The target is the phage integrase SAM-like domain-containing protein from Clostridium luticellarii.

Target sequence: MVKKGRKTGYSIGIVKKEKLLFKGLCVIYFKKCEANGISEYTIRGYKNVLKYFLKFEKNDELYCKEININMFEDFKLYLKHERKVKDITVNSYIRKLTPMLTYGMQLGYIERFPYSYVKRQEVYKDIYTDKELLILLKRS

Starting nanobody, numbered sequentially along its chain: QVQLVESGGGLVQAGGSLRLSCAASGFTVSEYSTYWYRQAPGKEREWVAAIRRSRGSIEYADSVKGRFTISRDNAKNTVYLQMNSLKPEDTAVYYCYVSLNGDYWGQGTQVTVSA

Computed backbone of the complex, before any changes:
């Protein structure tokens, strides 16, 4: 009897999943990360950002097909305005969210859109040269 | 072509009320999040309120909670900001904003609150 080769773990590309929950996609992604040797610390970071993203949407039953560029941009503003985190922290959360989104895009559950990051202006404005500071002090 | 036009600003005494309007064209307001920002003289533009798409999630800055109300009229394609119990520190140019395939700002409407 000829034995078929070993089945791959997941073959969701064969069956259309119009109602795939984003949480479900991410669970599959976390298992893939674990199998590929990604650290538990890194995976915990992904899980934390997923929690914030679902809290932002007020929807643990968010479907992958609902995710688009406007939701992504709104999440950045949510972090900035509601969570009041600094721009570097917003970008840190985005870097942890995008692997999960990209996985959904690669599998065809999430329509592709470009990512953008928050501009880092405040660090440069807080630094003055000695000459600039002296000029400001003389004028005041 | 995307346009946002603010109106309803003016001069009002402290404790008074104003209703700002943001009339939108070139997109449907219920499909996108709309934000109100304000900028006082010599200050950076600051976020005031948001009404998010579809689910109608509404958020406010701490400084305006309980005094300001954001709302949407889909038939008029317009977002409103009802400002009650106004204070002199609410004096600013108020802008509406939407993020589509880019950043879109209205021209702003001046609100001045006298003591």
């Amino acid at each position: 009897m000829v034995k078929k080769g070993r089945k791959t773990g997941y073959s969701i590309g064969i069956v259309k999943k119009e109602k795939l929950l984003f949480k479900g996609l991410c669970v599959i992604y976390f298992k893939k990360c674990e199998a590929n040797g990604i650290s538990e610390y890194t995976i915990r970071g992904y899980k934390n950002v997923l929690k914030y993203f679902l809290k932002f949407e007020k929807n643990d039953e968010l479907y992958c097909k609902e995710i688009n560029i406007n939701m992504f941009e709104d999440f950045k503003l949510y972090l900035k305005h509601e969570r009041k985190v600094k721009d570097i922290t917003v970008n840190s959360y985005i870097r942890k969210l995008t692997p999960m989104l990209t996985y959904g895009m690669q599998l065809g559950y999430i329509e592709r859109f470009p990512y953008s990051y928050v501009k880092r202006q405040e660090v440069y404005k807080d630094i003055y040269t000695d000459k600039e500071l002296l000029i400001l002090l003389k004028r005041s | 072509q995307v346009q946002l036009v603010e109106s309803g600003g003016g001069l009002v005494q402290a404790g008074g009320s104003l209703r700002l309007s943001c009339a939108a064209s070139g997109f449907t307001v219920s499909e996108y999040s709309t934000y109100w920002y304000r900028q006082a003289p010599g200050k950076e533009r600051e976020w005031v309120a948001a009404i998010r798409r579809s689910r109608g999630s509404i958020e406010y800055a701490d400084s305006v909670k309980g005094r300001f109300t954001i709302s949407r009229d889909n038939a008029k394609n317009t977002v409103y900001l009802q400002m009650n119990s106004l204070k002199p520190e609410d004096t600013a140019v108020y802008y509406c904003y939407v993020s589509l395939n880019g950043d879109y700002w209205g021209q702003g409407t001046q609100v001045t609150v006298s003591a």

Every structure and outcome described here comes from computation, and none has been measured.

## Trial 1: Y32W/R52D/L100V

The Y32W/R52D/L100V variant is predicted to bind far less strongly than the starting design, which is the first reference. In that design, binder Y32 in CDR1 rests against target N70, R52 in CDR2 lies against target F56, and L100 in CDR3 grazes N70. The variant cannot be placed reliably. Reversing the charge at position 52 near an acidic surface is a plausible cause, but the substitutions are not separated.

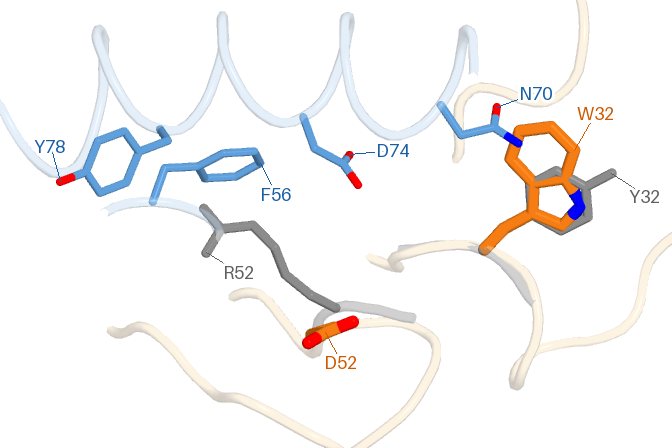
R52D and Y32W overlaid on the reference pose near target F56, N70, D74 and Y78, with old side chains gray, new ones orange and target residues blue. Only one of the repeated predictions is pictured each time, with dashes for its possible hydrogen bonds; the text follows the consensus of the predictions, so the two can differ.

## Trial 2: Y32D

Introduced into the binder, Y32D lowers the predicted affinity. The ring that lay against target N70 gives way to a short, charged side chain, and no clear binding mode emerges. Aspartate probably cannot supply the same packing surface.

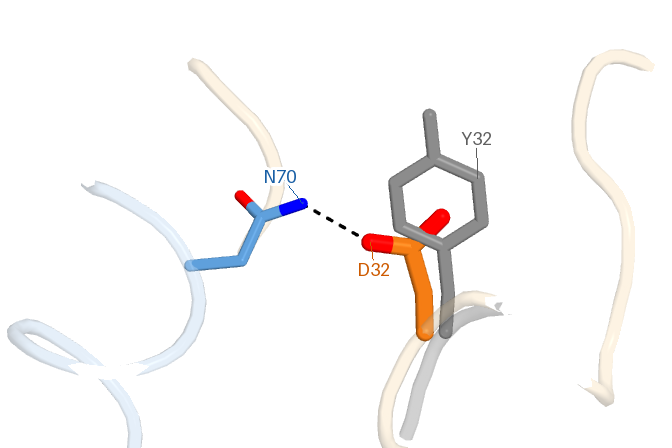
Y32D beside target N70.

## Trial 3: S33H

Introducing S33H is expected to lower binding sharply. Binder S33 in CDR1 hydrogen-bonds to D74 on a target helix, whereas the variant has no dependable placement. A small hydroxyl suits a close approach to a carboxylate, and an imidazole ring may be too bulky here.

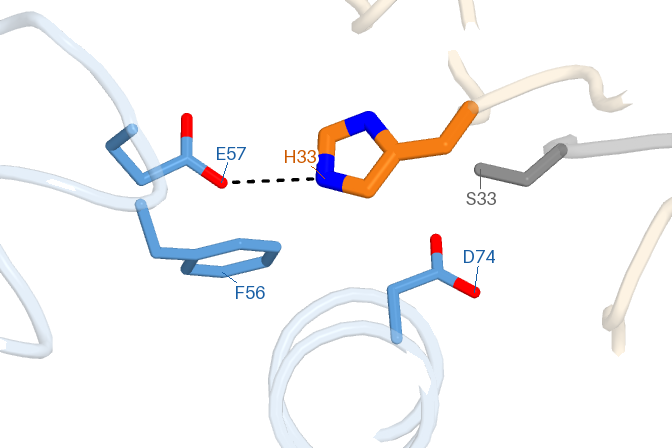
S33H with target F56, E57 and D74.

## Trial 4: S54R/E59P/S99H/L100V

In the prediction, S54R/E59P/S99H/L100V leaves the nanobody binding more tightly, and this variant becomes the reference. In CDR2, binder S54 has no lasting contact, while R54 forms a salt bridge with target E66. Binder E59 pairs with target K58 but also sits near the like charge of target E82; proline gives up the pairing, removes the repulsion and still packs against E82. In CDR3, H99 rests on target E73, which serine only brushed, and V100 grazes target N70 as leucine did.

The binder also shifts. In the new reference, its R52 pairs with target E82 and its R53 with target E57, while its R55 trades target E66 for a hydrogen bond to the backbone of target K58. A better charge match may explain the gain, though no single substitution can be credited.

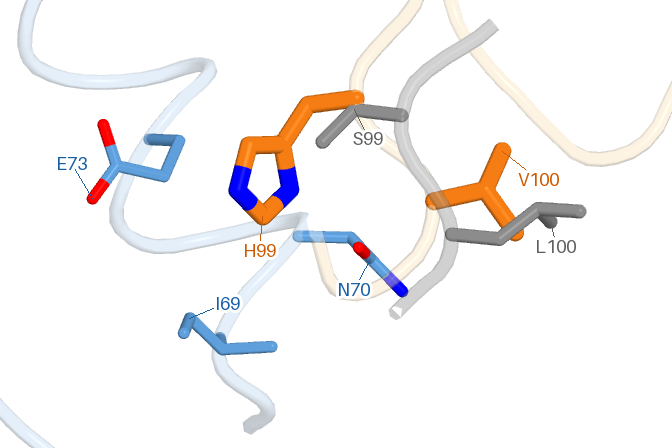
S99H and L100V with target I69, N70 and E73.

## Trial 5: Y32I/Y35Q/R52E

Owing to Y32I/Y35Q/R52E, the modelled complex weakens greatly. Binder Y35 in CDR1 does two jobs in the reference, hydrogen-bonding to target D74 and packing against target L77. The variant, whose placement is uncertain, lacks this ring and the one beside target N70. It also puts a glutamate where binder R52 paired with target E82, likely turning attraction into repulsion.

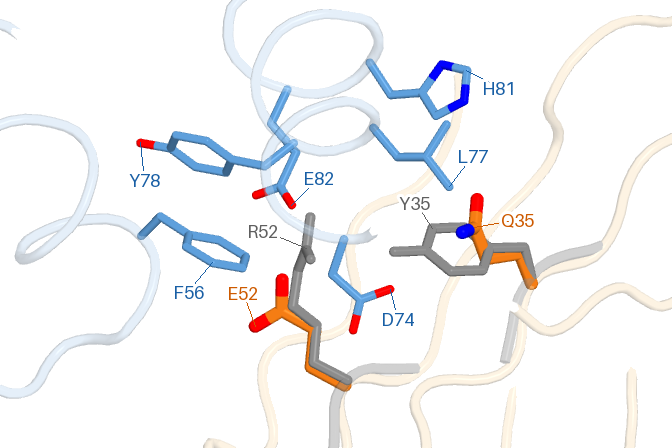
R52E and Y35Q overlaid on the reference pose near target F56, D74, L77 and E82.

## Trial 6: S33T/Y35M/R54V

It seems from the prediction that the S33T/Y35M/R54V variant binds much less strongly than the reference. Binder S33 and Y35, both hydrogen-bond partners of target D74, change together, and valine cannot keep the salt bridge from binder R54 to target E66. Threonine retains a hydroxyl, but the model is too uncertain to show whether it reaches D74.

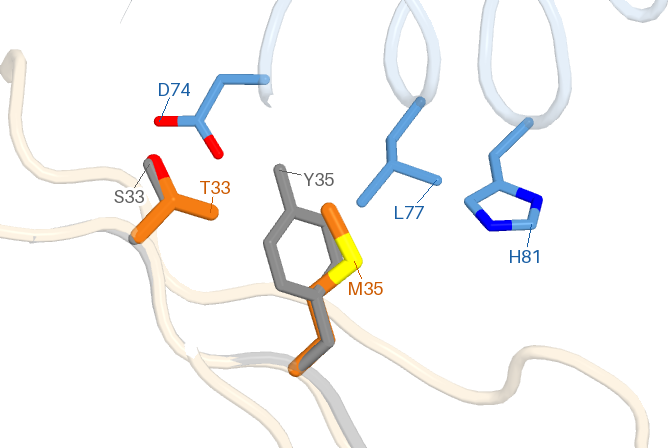
Y35M and S33T overlaid on the reference pose near target D74, L77 and H81.

## Trial 7: R55K/H99I/V100A

Introduced into the binder, R55K/H99I/V100A roughly conserves the computed affinity, and the reference is kept. The binder moves, and its K55 lacks the hydrogen bond that arginine made to the backbone of target K58. Binder I99 lies against target E73 as histidine did, and A100 still skims target N70. These positions appear tolerant, although opposing effects could cancel.

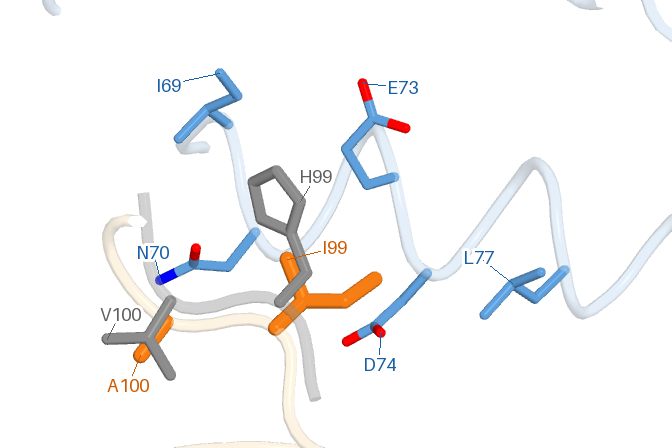
H99I and V100A with target I69, N70 and E73.

## Trial 8: S33G/R52W/R55Y

Introducing S33G/R52W/R55Y is predicted to reduce binding greatly. Glycine has no hydroxyl to offer target D74, tryptophan cannot form a salt bridge with target E82, and the arginine that reached the backbone of target K58 is gone. No convincing arrangement emerges, which suggests that added aromatic surface does not make up for these polar contacts.

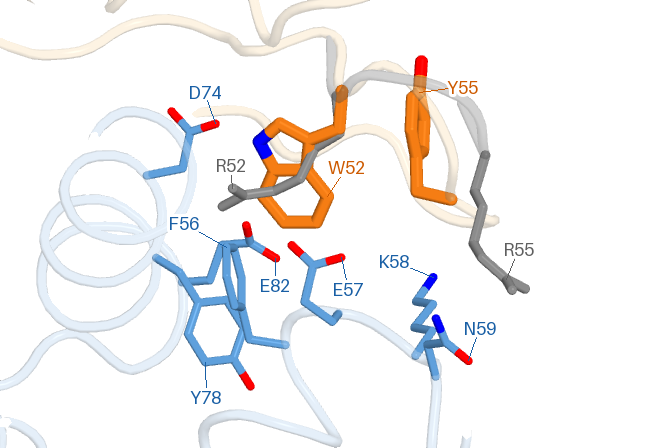
R52W and R55Y overlaid on the reference pose near target F56, K58 and E82.

## Trial 9: Y35K/R52M/R53I/P59Y

As modelled, Y35K/R52M/R53I/P59Y leaves the nanobody binding far less tightly. Binder R52 and R53, which pair with target E82 and E57, become hydrophobic. The tyrosine serving target D74 and L77 is also lost, and a large ring replaces the compact proline against E82. The new contacts cannot be resolved, but the missing salt bridges probably contribute.

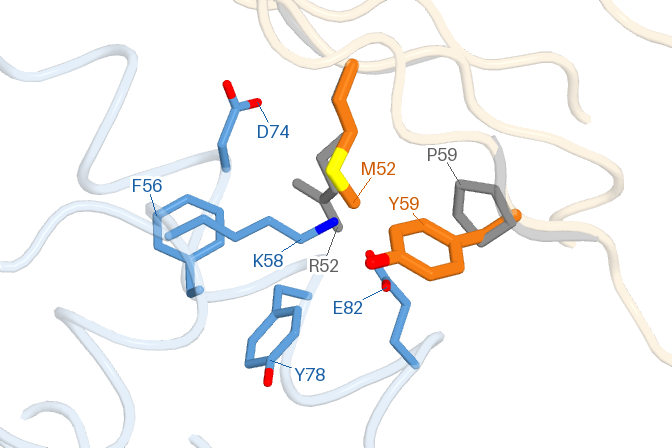
R52M and P59Y overlaid on the reference pose near target F56, K58, Y78 and E82.

## Trial 10: R52G

Owing to R52G alone, the predicted complex weakens severely. Glycine can neither pack against target F56 nor pair with target E82, and the binder no longer settles into a clear position. This trial isolates a residue previously changed only alongside others. Arginine seems to suit the site by combining a long packing surface with a positive tip.

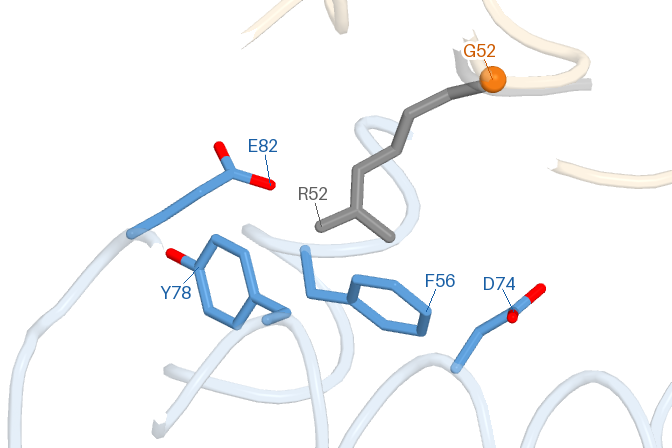
R52G overlaid on the reference pose near target F56, D74, Y78 and E82.

## Trial 11: S57R

The S57R variant is computed to bind far less strongly than the reference. Binder S57 in CDR2 only brushes target K58 and E82, so lost contacts do not explain the result, and the variant's geometry is unreliable. Arginine might crowd the interface or be repelled by K58. Positive charge evidently needs the right location, even against an acidic surface.

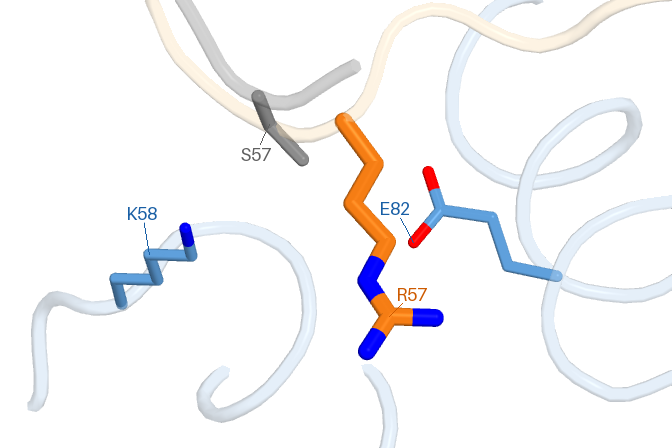
S57R with target K58 and E82.

## Trial 12: Y35H/R52Y/R54H

Introduced into the binder, Y35H/R52Y/R54H badly compromises the predicted affinity. Histidine at position 35 is shorter than tyrosine and may not span target D74 and L77. Tyrosine and a mostly neutral histidine are poor stand-ins for the arginines paired with target E82 and E66. With no trustworthy placement for the variant, these explanations remain inferences.

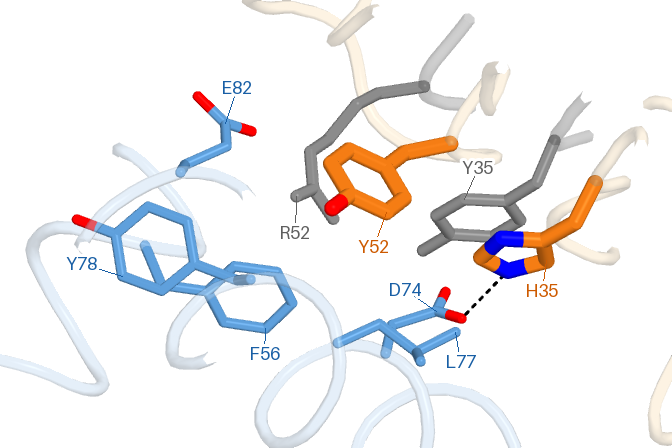
R52Y and Y35H with target F56, D74, L77 and E82.

## Trial 13: R53N/R54Q/S57F

Introducing R53N/R54Q/S57F is expected to cut binding steeply. Neutral amides replace the binder arginines paired with target E57 and E66, and the binding mode becomes unclear. Phenylalanine also adds bulk near target K58 and E82. Together with S57R, this suggests limited room at position 57, though the lost charges could be enough.

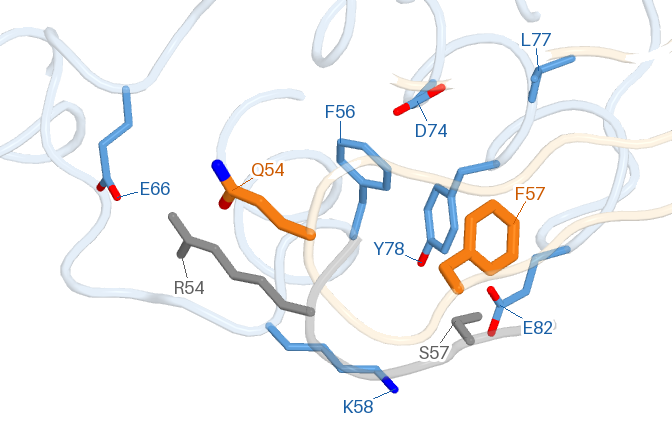
S57F and R54Q with target F56, K58, E66 and E82.

## Trial 14: Y97L

According to the computation, Y97L leaves the nanobody binding much less tightly. Binder Y97, at the base of CDR3, makes only glancing contact with target L77, and the leucine variant has no well-defined placement. So light a contact does not account for the loss. The ring may instead support neighbouring binder residues or the shape of the loop.

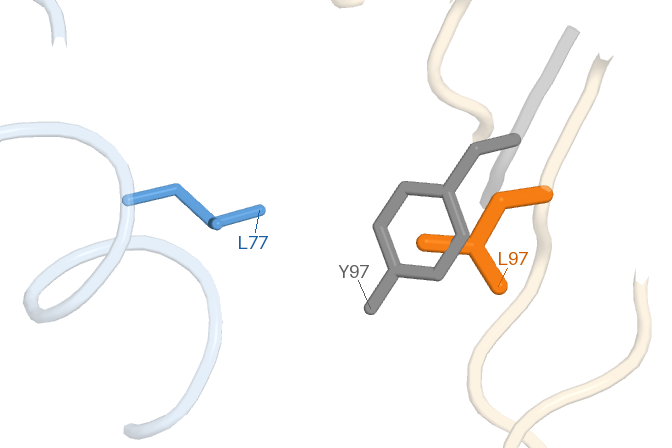
Y97L beside target L77.

## Trial 15: R55K/G102R/D103H

Owing to R55K/G102R/D103H, the modelled complex strengthens, and the variant becomes the reference. Binder K55 gives up the hydrogen bond to the backbone of target K58. In CDR3, position 102 has no lasting contact before or after, while H103 just reaches target E73, which aspartate did not. These contacts do not explain the gain. One possibility is that a more positive CDR3 suits the acidic target helix at longer range.

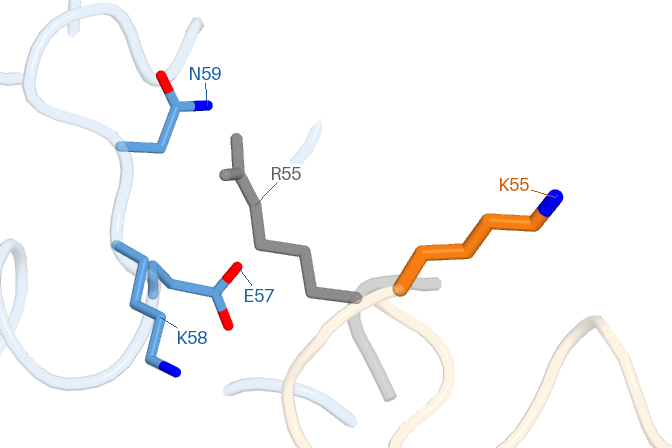
R55K with target E57, K58 and N59.

## Trial 16: N101G

It seems from the model that the N101G variant binds more strongly than the reference, which it replaces. Binder N101 in CDR3 has no persistent contact, whereas G101 hydrogen-bonds through its backbone to target N70. Elsewhere, binder R52 gains packing against target Y78. Glycine allows backbone angles that most residues disfavor, which may let the loop settle closer.

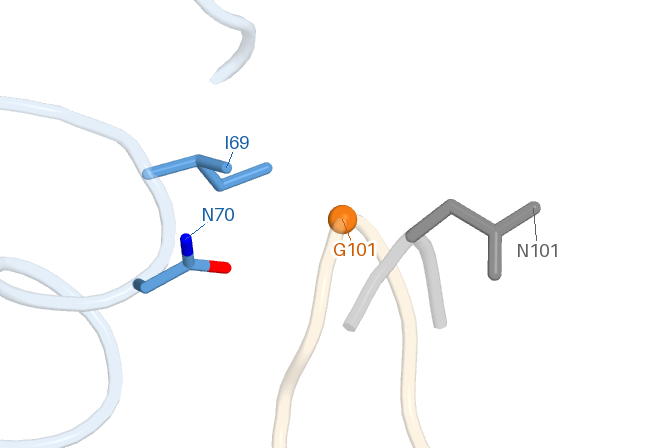
N101G with target I69 and N70.

## Trial 17: S33A/Y35L/R52S

Introduced into the binder, S33A/Y35L/R52S gives a far lower computed affinity. Both hydroxyls directed at target D74 disappear, and serine is too short to replace binder R52 against target F56, Y78 and E82. Leucine could in principle still meet target L77, but the variant finds no convincing position.

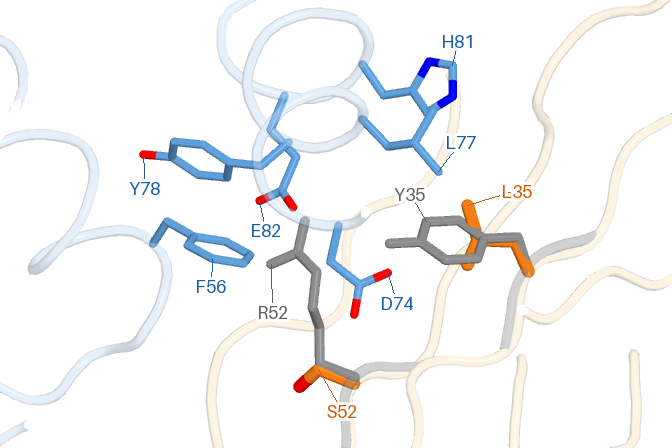
Y35L and R52S overlaid on the reference pose near target F56, D74, L77, Y78 and E82.

## Trial 18: Y32A/Y35V/R54Q/S57G

Introducing Y32A/Y35V/R54Q/S57G is predicted to lower binding greatly, so the reference stands. By now binder R54 only grazes target E66, and S57 remains a marginal contact. Losing the tyrosines that meet target N70, D74 and L77 is therefore the likelier cause, although the substitutions are not separated and the variant's contacts are uncertain.

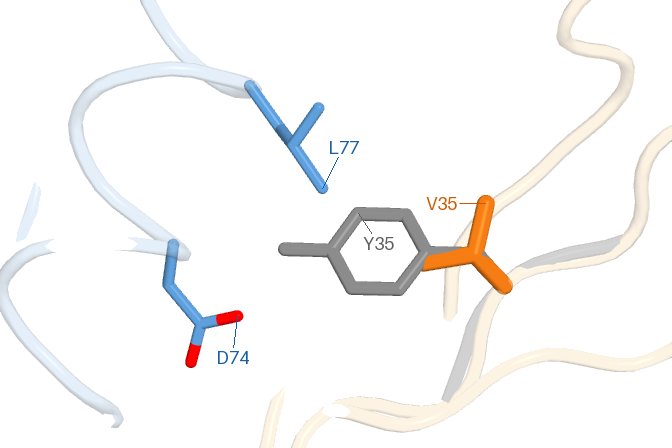
Y35V overlaid on the reference pose near target D74 and L77.

## The final design

The best design is the trial 16 variant, which carries S54R/R55K/E59P/S99H/L100V/N101G/G102R/D103H. It is predicted to bind far better than the start, with moderate confidence in the modelled interface.

Final sequence: QVQLVESGGGLVQAGGSLRLSCAASGFTVSEYSTYWYRQAPGKEREWVAAIRRRKGSIPYADSVKGRFTISRDNAKNTVYLQMNSLKPEDTAVYYCYVHVGRHYWGQGTQVTVSA

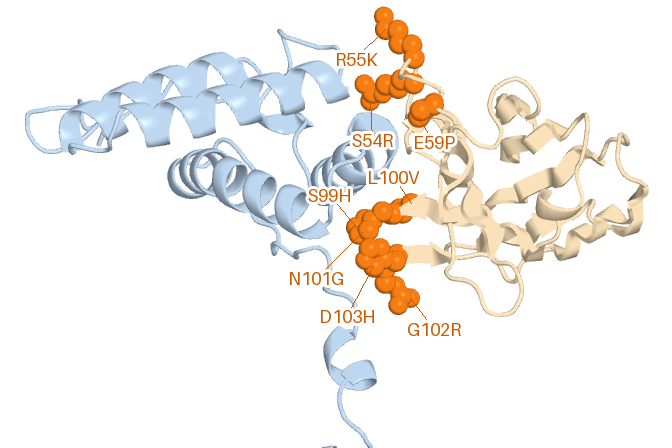
The whole final complex, with the target pale blue, the binder pale orange and side chains that differ from the start as orange spheres.

## What this target wants from a binder

In CDR1, the predictions favor a ring at position 32 against target N70, a small hydroxyl at 33 for target D74, and tyrosine at 35 for target D74 and L77. In CDR2, they favor arginine at 52 against target F56, Y78 and E82. The best design also has R53 paired with target E57 and a compact, uncharged P59 beside E82. Its framework contacts, Y37 and W47 with target H81 and D62 with target K84, are retained but untested.

In CDR3, the predictions favor keeping Y97 and placing glycine at 101, where the backbone can meet target N70. Binder H99 ends up against target I69 and E73 and hydrogen-bonded to N70, although positions 55, 99 and 100 appear to allow some variation.

The predictions argue against acidic residues at binder positions 32 and 52, bulky ones at 33 and 57, and replacing R52 or the hydroxyls facing target D74. A more positive binder appears to suit this acidic surface, provided those central contacts are preserved.